Engineer: How does a nanobody grip a patch of mostly nonpolar side chains, spread over helices and loops, with few polar groups to set its orientation? That is the problem on this ester cyclase from Labilithrix luteola.

The target sequence is: MNHSPSTPNPPAGPKGLVPIVRAMREGIPDLRYRIDDLIVTDDAAAVRLWVTGTHEGSLFGLAPTHRRFEVAQMNFERFREGRIVAHHRLTDELGMMRQLGIVG

The starting nanobody is: QVQLQESGGGLVMTGGSLRLSCAVSGRTSSVKAVAWFRQAPGKEREFVSGMNLLLGATYSADSVKDRFTISRDKTKNTVYLQMNSLKPEDTAVYYCAAASSFFAFLDEDESSYGYWGQGTQVTVSS

The two are predicted to dock like this:
Amino acid sequence: MNHSPSTPNPPAGPKGLVPIVRAMREGIPDLRYRIDDLIVTDDAAAVRLWVTGTHEGSLFGLAPTHRRFEVAQMNFERFREGRIVAHHRLTDELGMMRQLGIVG
Amino acid sequence: QVQLQESGGGLVMTGGSLRLSCAVSGRTSSVKAVAWFRQAPGKEREFVSGMNLLLGATYSADSVKDRFTISRDKTKNTVYLQMNSLKPEDTAVYYCAAASSFFAFLDEDESSYGYWGQGTQVTVSS
């Protein structure tokens, strides 16, 4: 499992596309990721980024709202002997759903 | 803390049906998604089906999407897996897992799920 965003779009590894990313891109064709902070130590990396896009397709079965969103995401990875041994991701998912008008 | 308790496993003939239950207790407000995984003997644990607990949206692996249905009873904090048209290949220990992310229900990677039940055995015989 490798989730190291380093460009406006998430990198596509050999099997790096997961159903979440596929569903997001179907609902949000202009989906973009922008890295704001990167902290790397001998055994860890932390990434703070923004996820943006416009709800122009079907997302989780919901018809397009045509609304734009912009939310933060944080990733933390721990390495040991060159291997990723822990991966944590936190996305402002409620913020996204509020901006899209899906929840109040 | 979140606790998950599976039940409903057992022995069933090919073509039969079972309904698994996953009772969710503890800090249930932190549970945003629930999924079922399974592990057959000698194989890696694999994703079966997941549910977003806010919207009720579901996602199932291609191998089971026509036969298995995930559902829930909000009043009992219980998530179900209805398994129809069972095959010997469905024999496995089935695990319920929970995540604090609403979008995790689409994530087949087990590392996105922080809480796990002990598993329940399903055996499908000829």

Analyst: Every structure and change in binding here comes from computer prediction, not laboratory measurement. Residues are numbered sequentially along each chain, without an antibody scheme. Each candidate is compared with the template, the best design so far. The starting template has no reliable pose on the target.

Engineer: What does Phe103Leu do in the nanobody's CDR3?

Analyst: It is predicted to weaken binding. The swap trades an aromatic ring for a smaller branched side chain, but neither version docks convincingly, so contacts cannot explain the result. Phe103 stays.

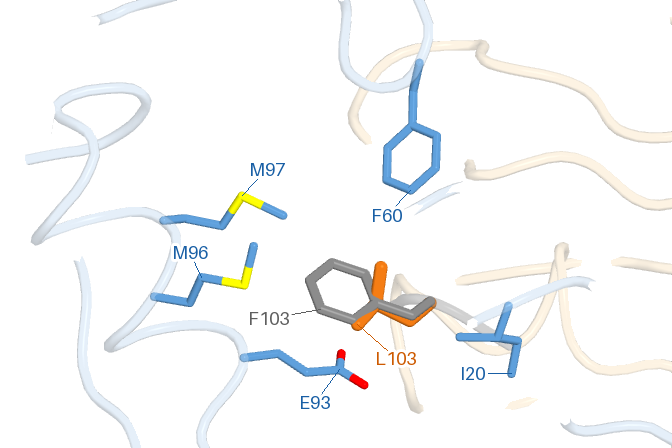
Phe103Leu, with the old side chain in gray, the new one in orange, and target residues Ile20, Phe60, Glu93, Met96 and Met97 in blue. The close-ups each come from a single predicted structure, whose polar contacts are dashed; the description keeps to bonds found in a majority of the models.

Engineer: And Ser111Gly, further along CDR3?

Analyst: Predicted binding is essentially unchanged. Glycine removes the hydroxyl and frees the backbone, but makes no consistent contact with the target. The template stands.

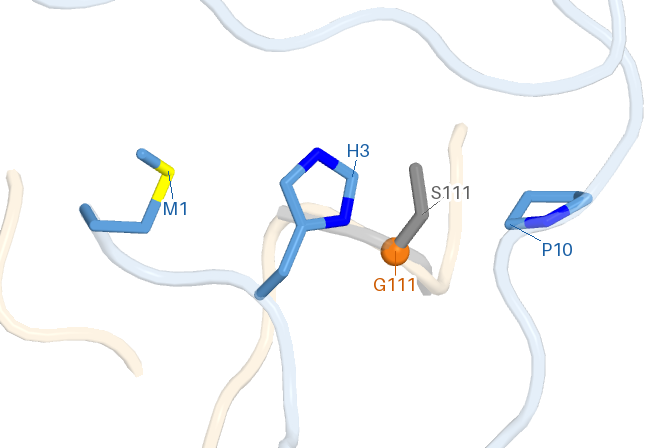
Ser111Gly with target residues Met1, His3 and Pro10.

Engineer: What about Ala57Ser in CDR2?

Analyst: That swap is predicted to strengthen binding. Where the alanine version has no dependable pose, Ser57 rests against the target's Phe60 and hydrogen-bonds to its backbone. Even a nonpolar residue has polar backbone atoms, and a small hydroxyl that pairs with them may help fix the orientation. This candidate becomes the template.

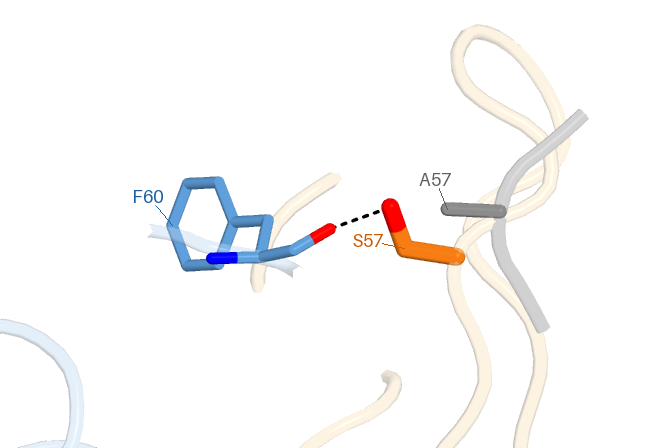
Ala57Ser with the target's Phe60.

Engineer: With Ser57 in place, how does Leu106Trp fare in CDR3?

Analyst: It is predicted to weaken binding sharply. Leu106 lies against the target's Ile20 and Phe60, while the tryptophan version has no trustworthy pose. The rigid double ring may be a poor fit for a space that suits leucine, so Leu106 remains.

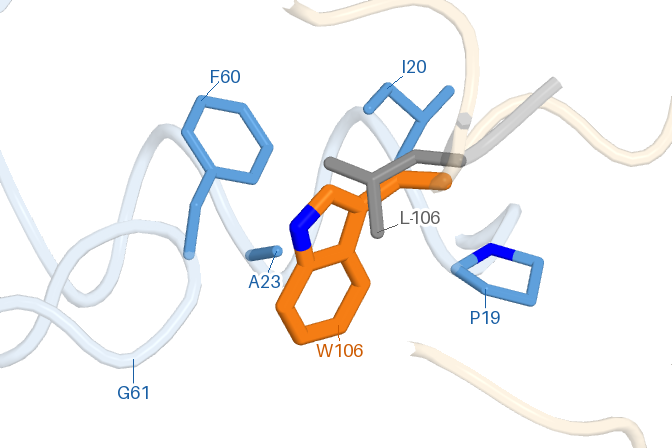
Leu106Trp with target residues Pro19, Ile20, Ala23, Phe60 and Gly61.

Engineer: Suppose Ser101Gly and Glu108Trp go into CDR3 together?

Analyst: The pair is predicted to weaken binding greatly. In the template, Ser101 hydrogen-bonds to the target's Glu93, and Glu108 leans on its Pro19. The candidate cannot be placed with confidence. Losing the hydroxyl could matter, as could replacing an acid with a bulky ring, but the effects cannot be separated. Neither swap is kept.

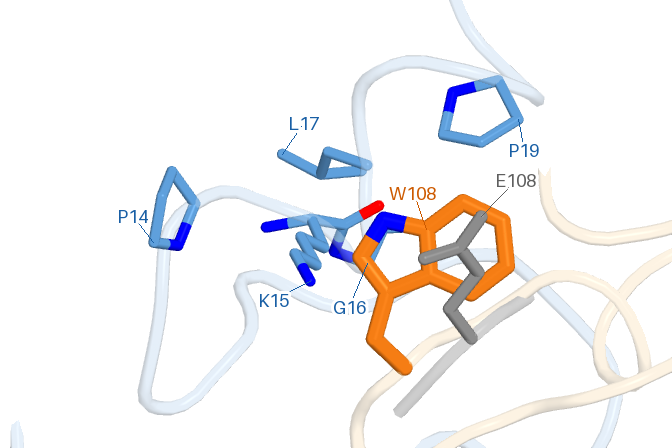
Glu108Trp, laid onto the earlier design's pose, with target residues Pro14, Lys15, Gly16, Leu17 and Pro19.

Engineer: What does Ser111Gly do on this template?

Analyst: It leaves predicted binding about level. Ser111 only grazes the target's Asn2, and glycine has no lasting contact. The nanobody's Leu55 also loses touch with the target's Ile102, at no evident cost. The template keeps its serine.

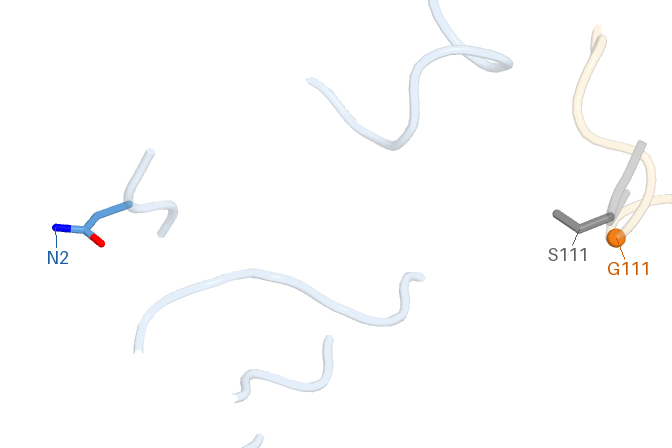
Ser111Gly with the target's Asn2.

Engineer: How about Leu55Val in CDR2?

Analyst: Valine there is predicted to weaken binding. Leu55 nestles against the target's Phe60, Met97 and Ile102, and with valine the pose becomes uncertain. Being shorter and branched nearer the backbone, valine may be unable to span that nonpolar cluster. Leu55 is retained.

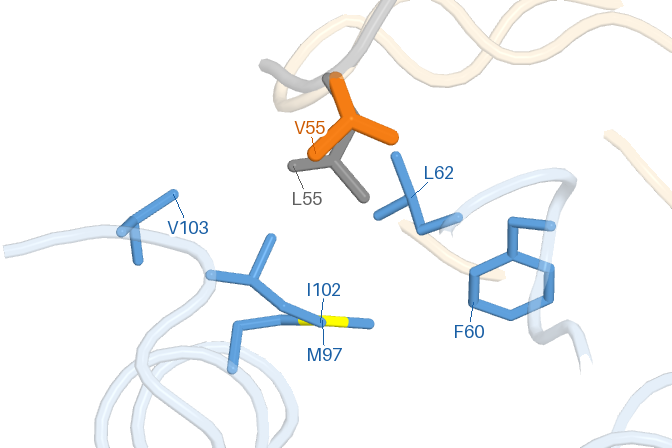
Leu55Val with target residues Phe60, Leu62, Met97, Ile102 and Val103.

Engineer: And Tyr59Leu, in the same loop?

Analyst: This one is predicted to weaken binding considerably. Tyr59 sits against the target's Pro19, whereas the leucine candidate has no settled pose. Aromatic faces often pair well with proline rings, which may be what leucine cannot replace. The template is unchanged.

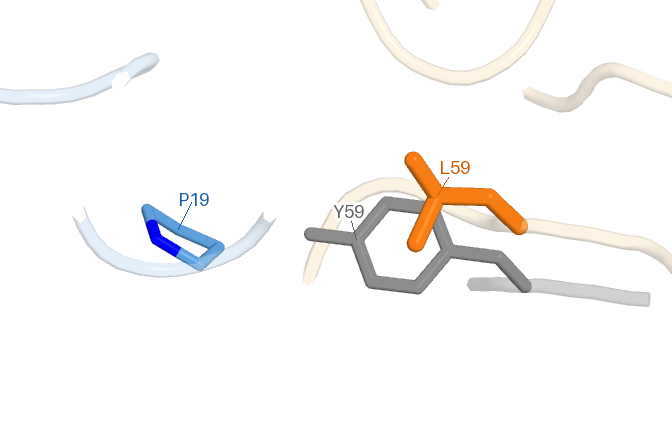
Tyr59Leu with the target's Pro19.

Engineer: What happens with Leu55Phe?

Analyst: It is predicted to weaken binding by a wide margin. Leucine's fit against the target's Phe60, Met97 and Ile102 gives way to an unreliable pose. Since both a smaller and a larger nonpolar side chain fare worse, shape probably matters here as well as hydrophobicity. Leucine stays.

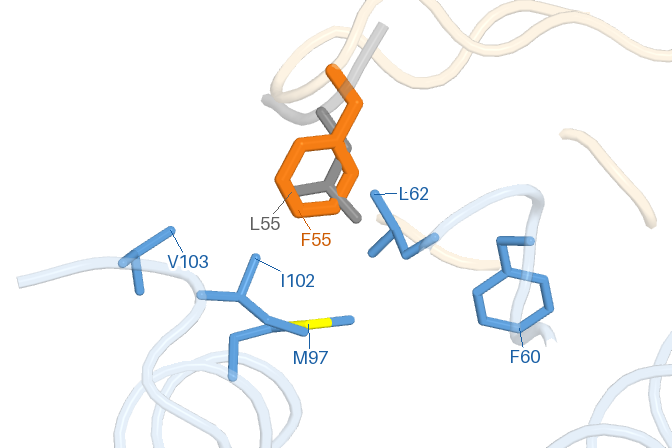
Leu55Phe with target residues Phe60, Leu62, Met97, Ile102 and Val103.

Engineer: What of Phe102Ile with Ser112Asp, both in CDR3?

Analyst: Together they are predicted to weaken binding severely. The nanobody's Phe102 touches the target's Met97 and hydrogen-bonds through its backbone to Glu93, while Ser112 just brushes the target's Pro5. No convincing pose survives. Removing the ring is a plausible cause, but the added charge cannot be ruled out. Both swaps are dropped.

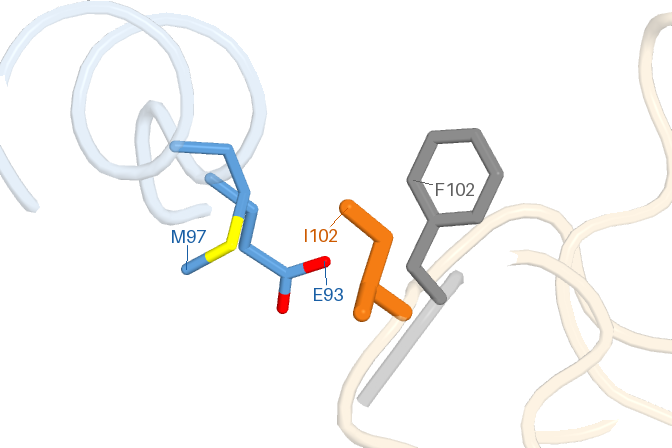
Phe102Ile with target residues Glu93 and Met97.

Engineer: And Phe105Arg with Ser111Asp, in that loop too?

Analyst: This candidate is predicted to weaken binding markedly. Phe105 presses on the target's Phe60 and Ser111 skims its Asn2, but with both swaps the placement is uncertain. Putting a charge where two aromatic side chains meet could be costly, though the aspartate may contribute. Neither carries forward.

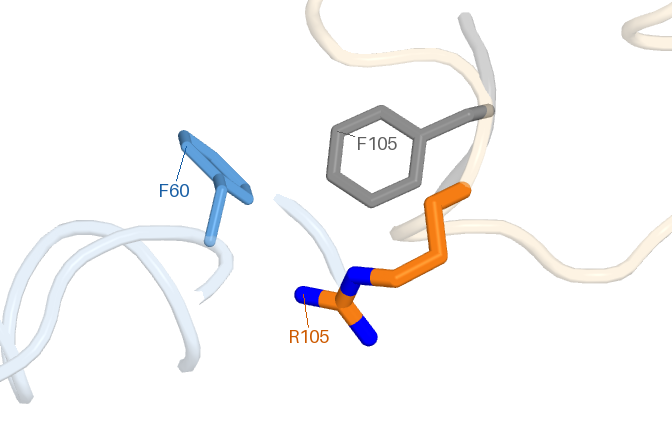
Phe105Arg with the target's Phe60.

Engineer: How does Leu106Val do?

Analyst: It is predicted to weaken binding substantially. Leucine reaches the target's Ile20 and Phe60, whereas the valine version has no dependable pose. Valine may be too short to bridge them. Alongside the tryptophan result, this suggests a preference for leucine's size and shape, and the template keeps it.

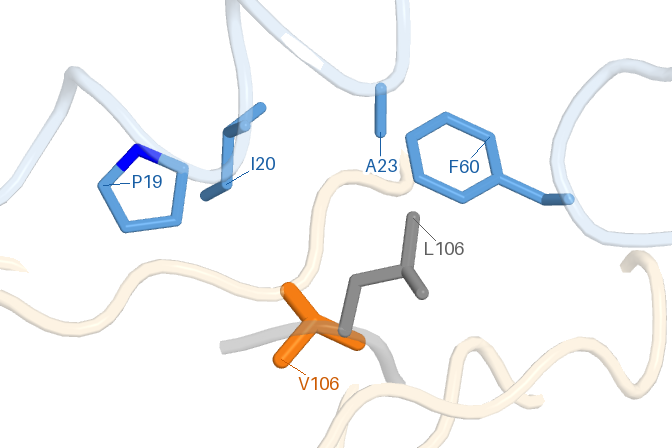
Leu106Val with target residues Pro19, Ile20, Ala23 and Phe60.

Engineer: What about Asn52Met in CDR2 together with Phe102Tyr in CDR3?

Analyst: The combination is predicted to strengthen binding greatly. Asn52 has no regular partner, but Met52 settles against the target's Phe60 and Met97. Tyr102 keeps the backbone hydrogen bond to the target's Glu93 and the contact with Met97, and now also lies against Glu93 and Leu94. The nanobody's Leu55 gives up its contact with Met97.

A flexible nonpolar chain plausibly suits this patch better than an amide, and tyrosine preserves the ring while covering more of the helix. Neither swap can be credited alone. Both enter the new template.

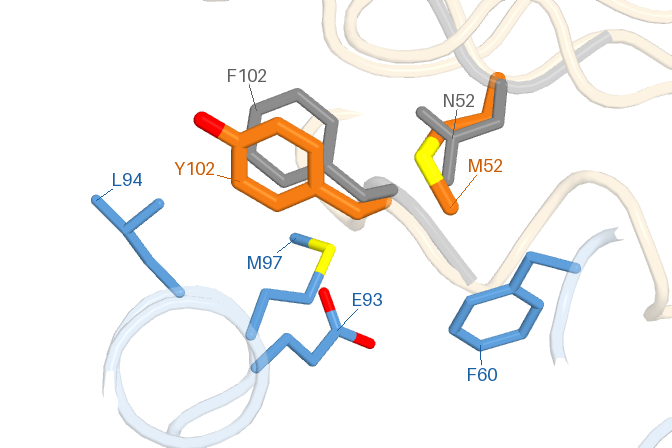
Phe102Tyr and Asn52Met with target residues Phe60, Glu93, Leu94 and Met97.

Engineer: With those in place, what does Ser111Gly do?

Analyst: Predicted binding hardly moves. Neither serine nor glycine makes a sustained contact, so this position appears to lie outside the working interface. The template stays as it is.

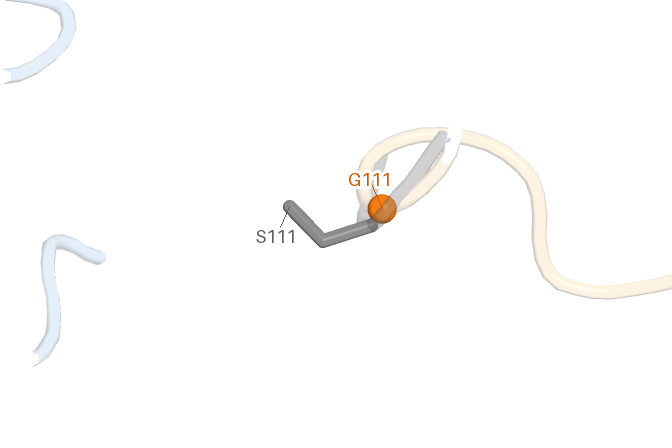
Ser111Gly, with no target residue near enough to be drawn.

Engineer: And Ala33Ser in CDR1 combined with Met52Phe in CDR2?

Analyst: That pairing is predicted to weaken binding. Position 33 has no consistent target contact either way, and Phe52 meets the target's Phe60 and Met97 just as methionine does. The losses come elsewhere: the nanobody's Leu54, Leu55 and Glu108 part from the target's Val103, Phe60 and Pro19, respectively. The stiffer ring may displace its neighbors, though Ser33 could also shift the loops. Ala33 and Met52 remain.

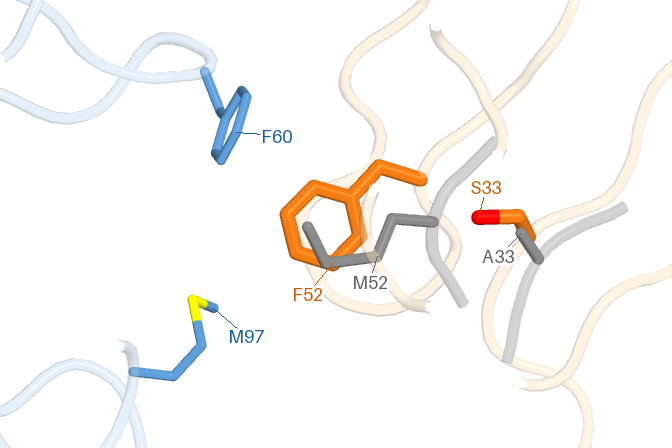
Met52Phe and Ala33Ser with target residues Phe60 and Met97.

Engineer: How does Leu106Trp fare on the present template?

Analyst: It is predicted to weaken binding. Trp106 keeps leucine's contacts with the target's Ile20 and Phe60, and also reaches its Ala23, Met24 and Leu59. The contacts alone do not explain the loss. The larger ring may touch more surface while fitting less comfortably. Leu106 stays.

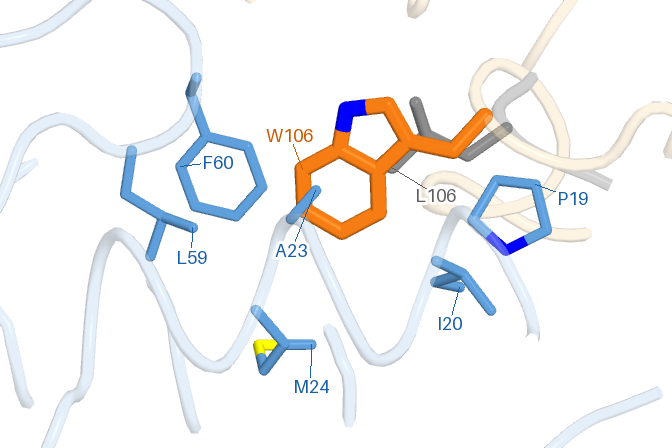
Leu106Trp with target residues Pro19, Ile20, Ala23, Met24, Leu59 and Phe60.

Engineer: So which design comes out best overall?

Analyst: The one carrying Asn52Met, Ala57Ser and Phe102Tyr. It is predicted to bind much more strongly than the start, though confidence in its modelled interface is only moderate.

Its sequence is: QVQLQESGGGLVMTGGSLRLSCAVSGRTSSVKAVAWFRQAPGKEREFVSGMMLLLGSTYSADSVKDRFTISRDKTKNTVYLQMNSLKPEDTAVYYCAAASSYFAFLDEDESSYGYWGQGTQVTVSS

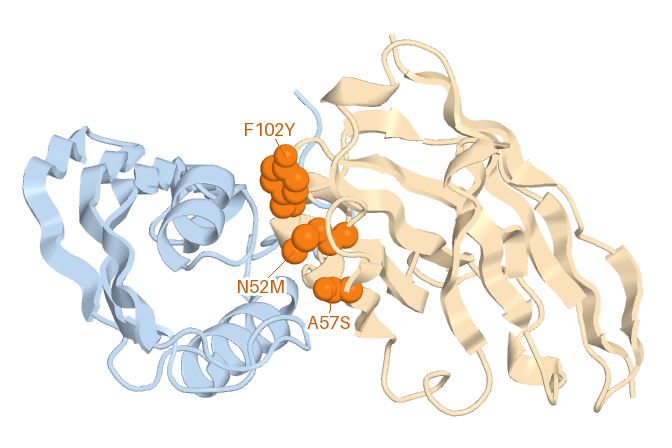
The final complex, with the target in pale blue, the nanobody in pale orange, and side chains that differ from the start as orange spheres.

Engineer: What does this target want from a binder?

Analyst: The predictions favor well-fitted nonpolar side chains around the target's Phe60 and Met97. From CDR2, flexible Met52 touches both, Leu54 meets Met97 and Val103, and Leu55 meets Phe60 and Ile102. From CDR3, the aromatic Tyr102 and Phe103 cover the helix bearing Glu93 and Met97, with Phe103, Phe105 and Leu106 all reaching Phe60. The binder's Leu106 and Asp107 rest on the target's Ile20, and its Tyr59 ring and Glu108 on Pro19.

They also favor a few polar anchors: a small hydroxyl at binder position 57 for the backbone of the target's Phe60, and Ser101 plus the backbones of Tyr102 and Phe103 for its Glu93.

The predictions argue against shrinking or enlarging the leucines at 55 and 106, or replacing the rings at 59 and 103 with leucine. Paired swaps give a less certain warning against losing the ring at 102, placing a charge at 105, stiffening 52, removing the hydroxyl at 101 or adding bulk at 108. Serine and glycine do about equally well at 111. At the interface, fit appears to count for more than the amount of surface touched.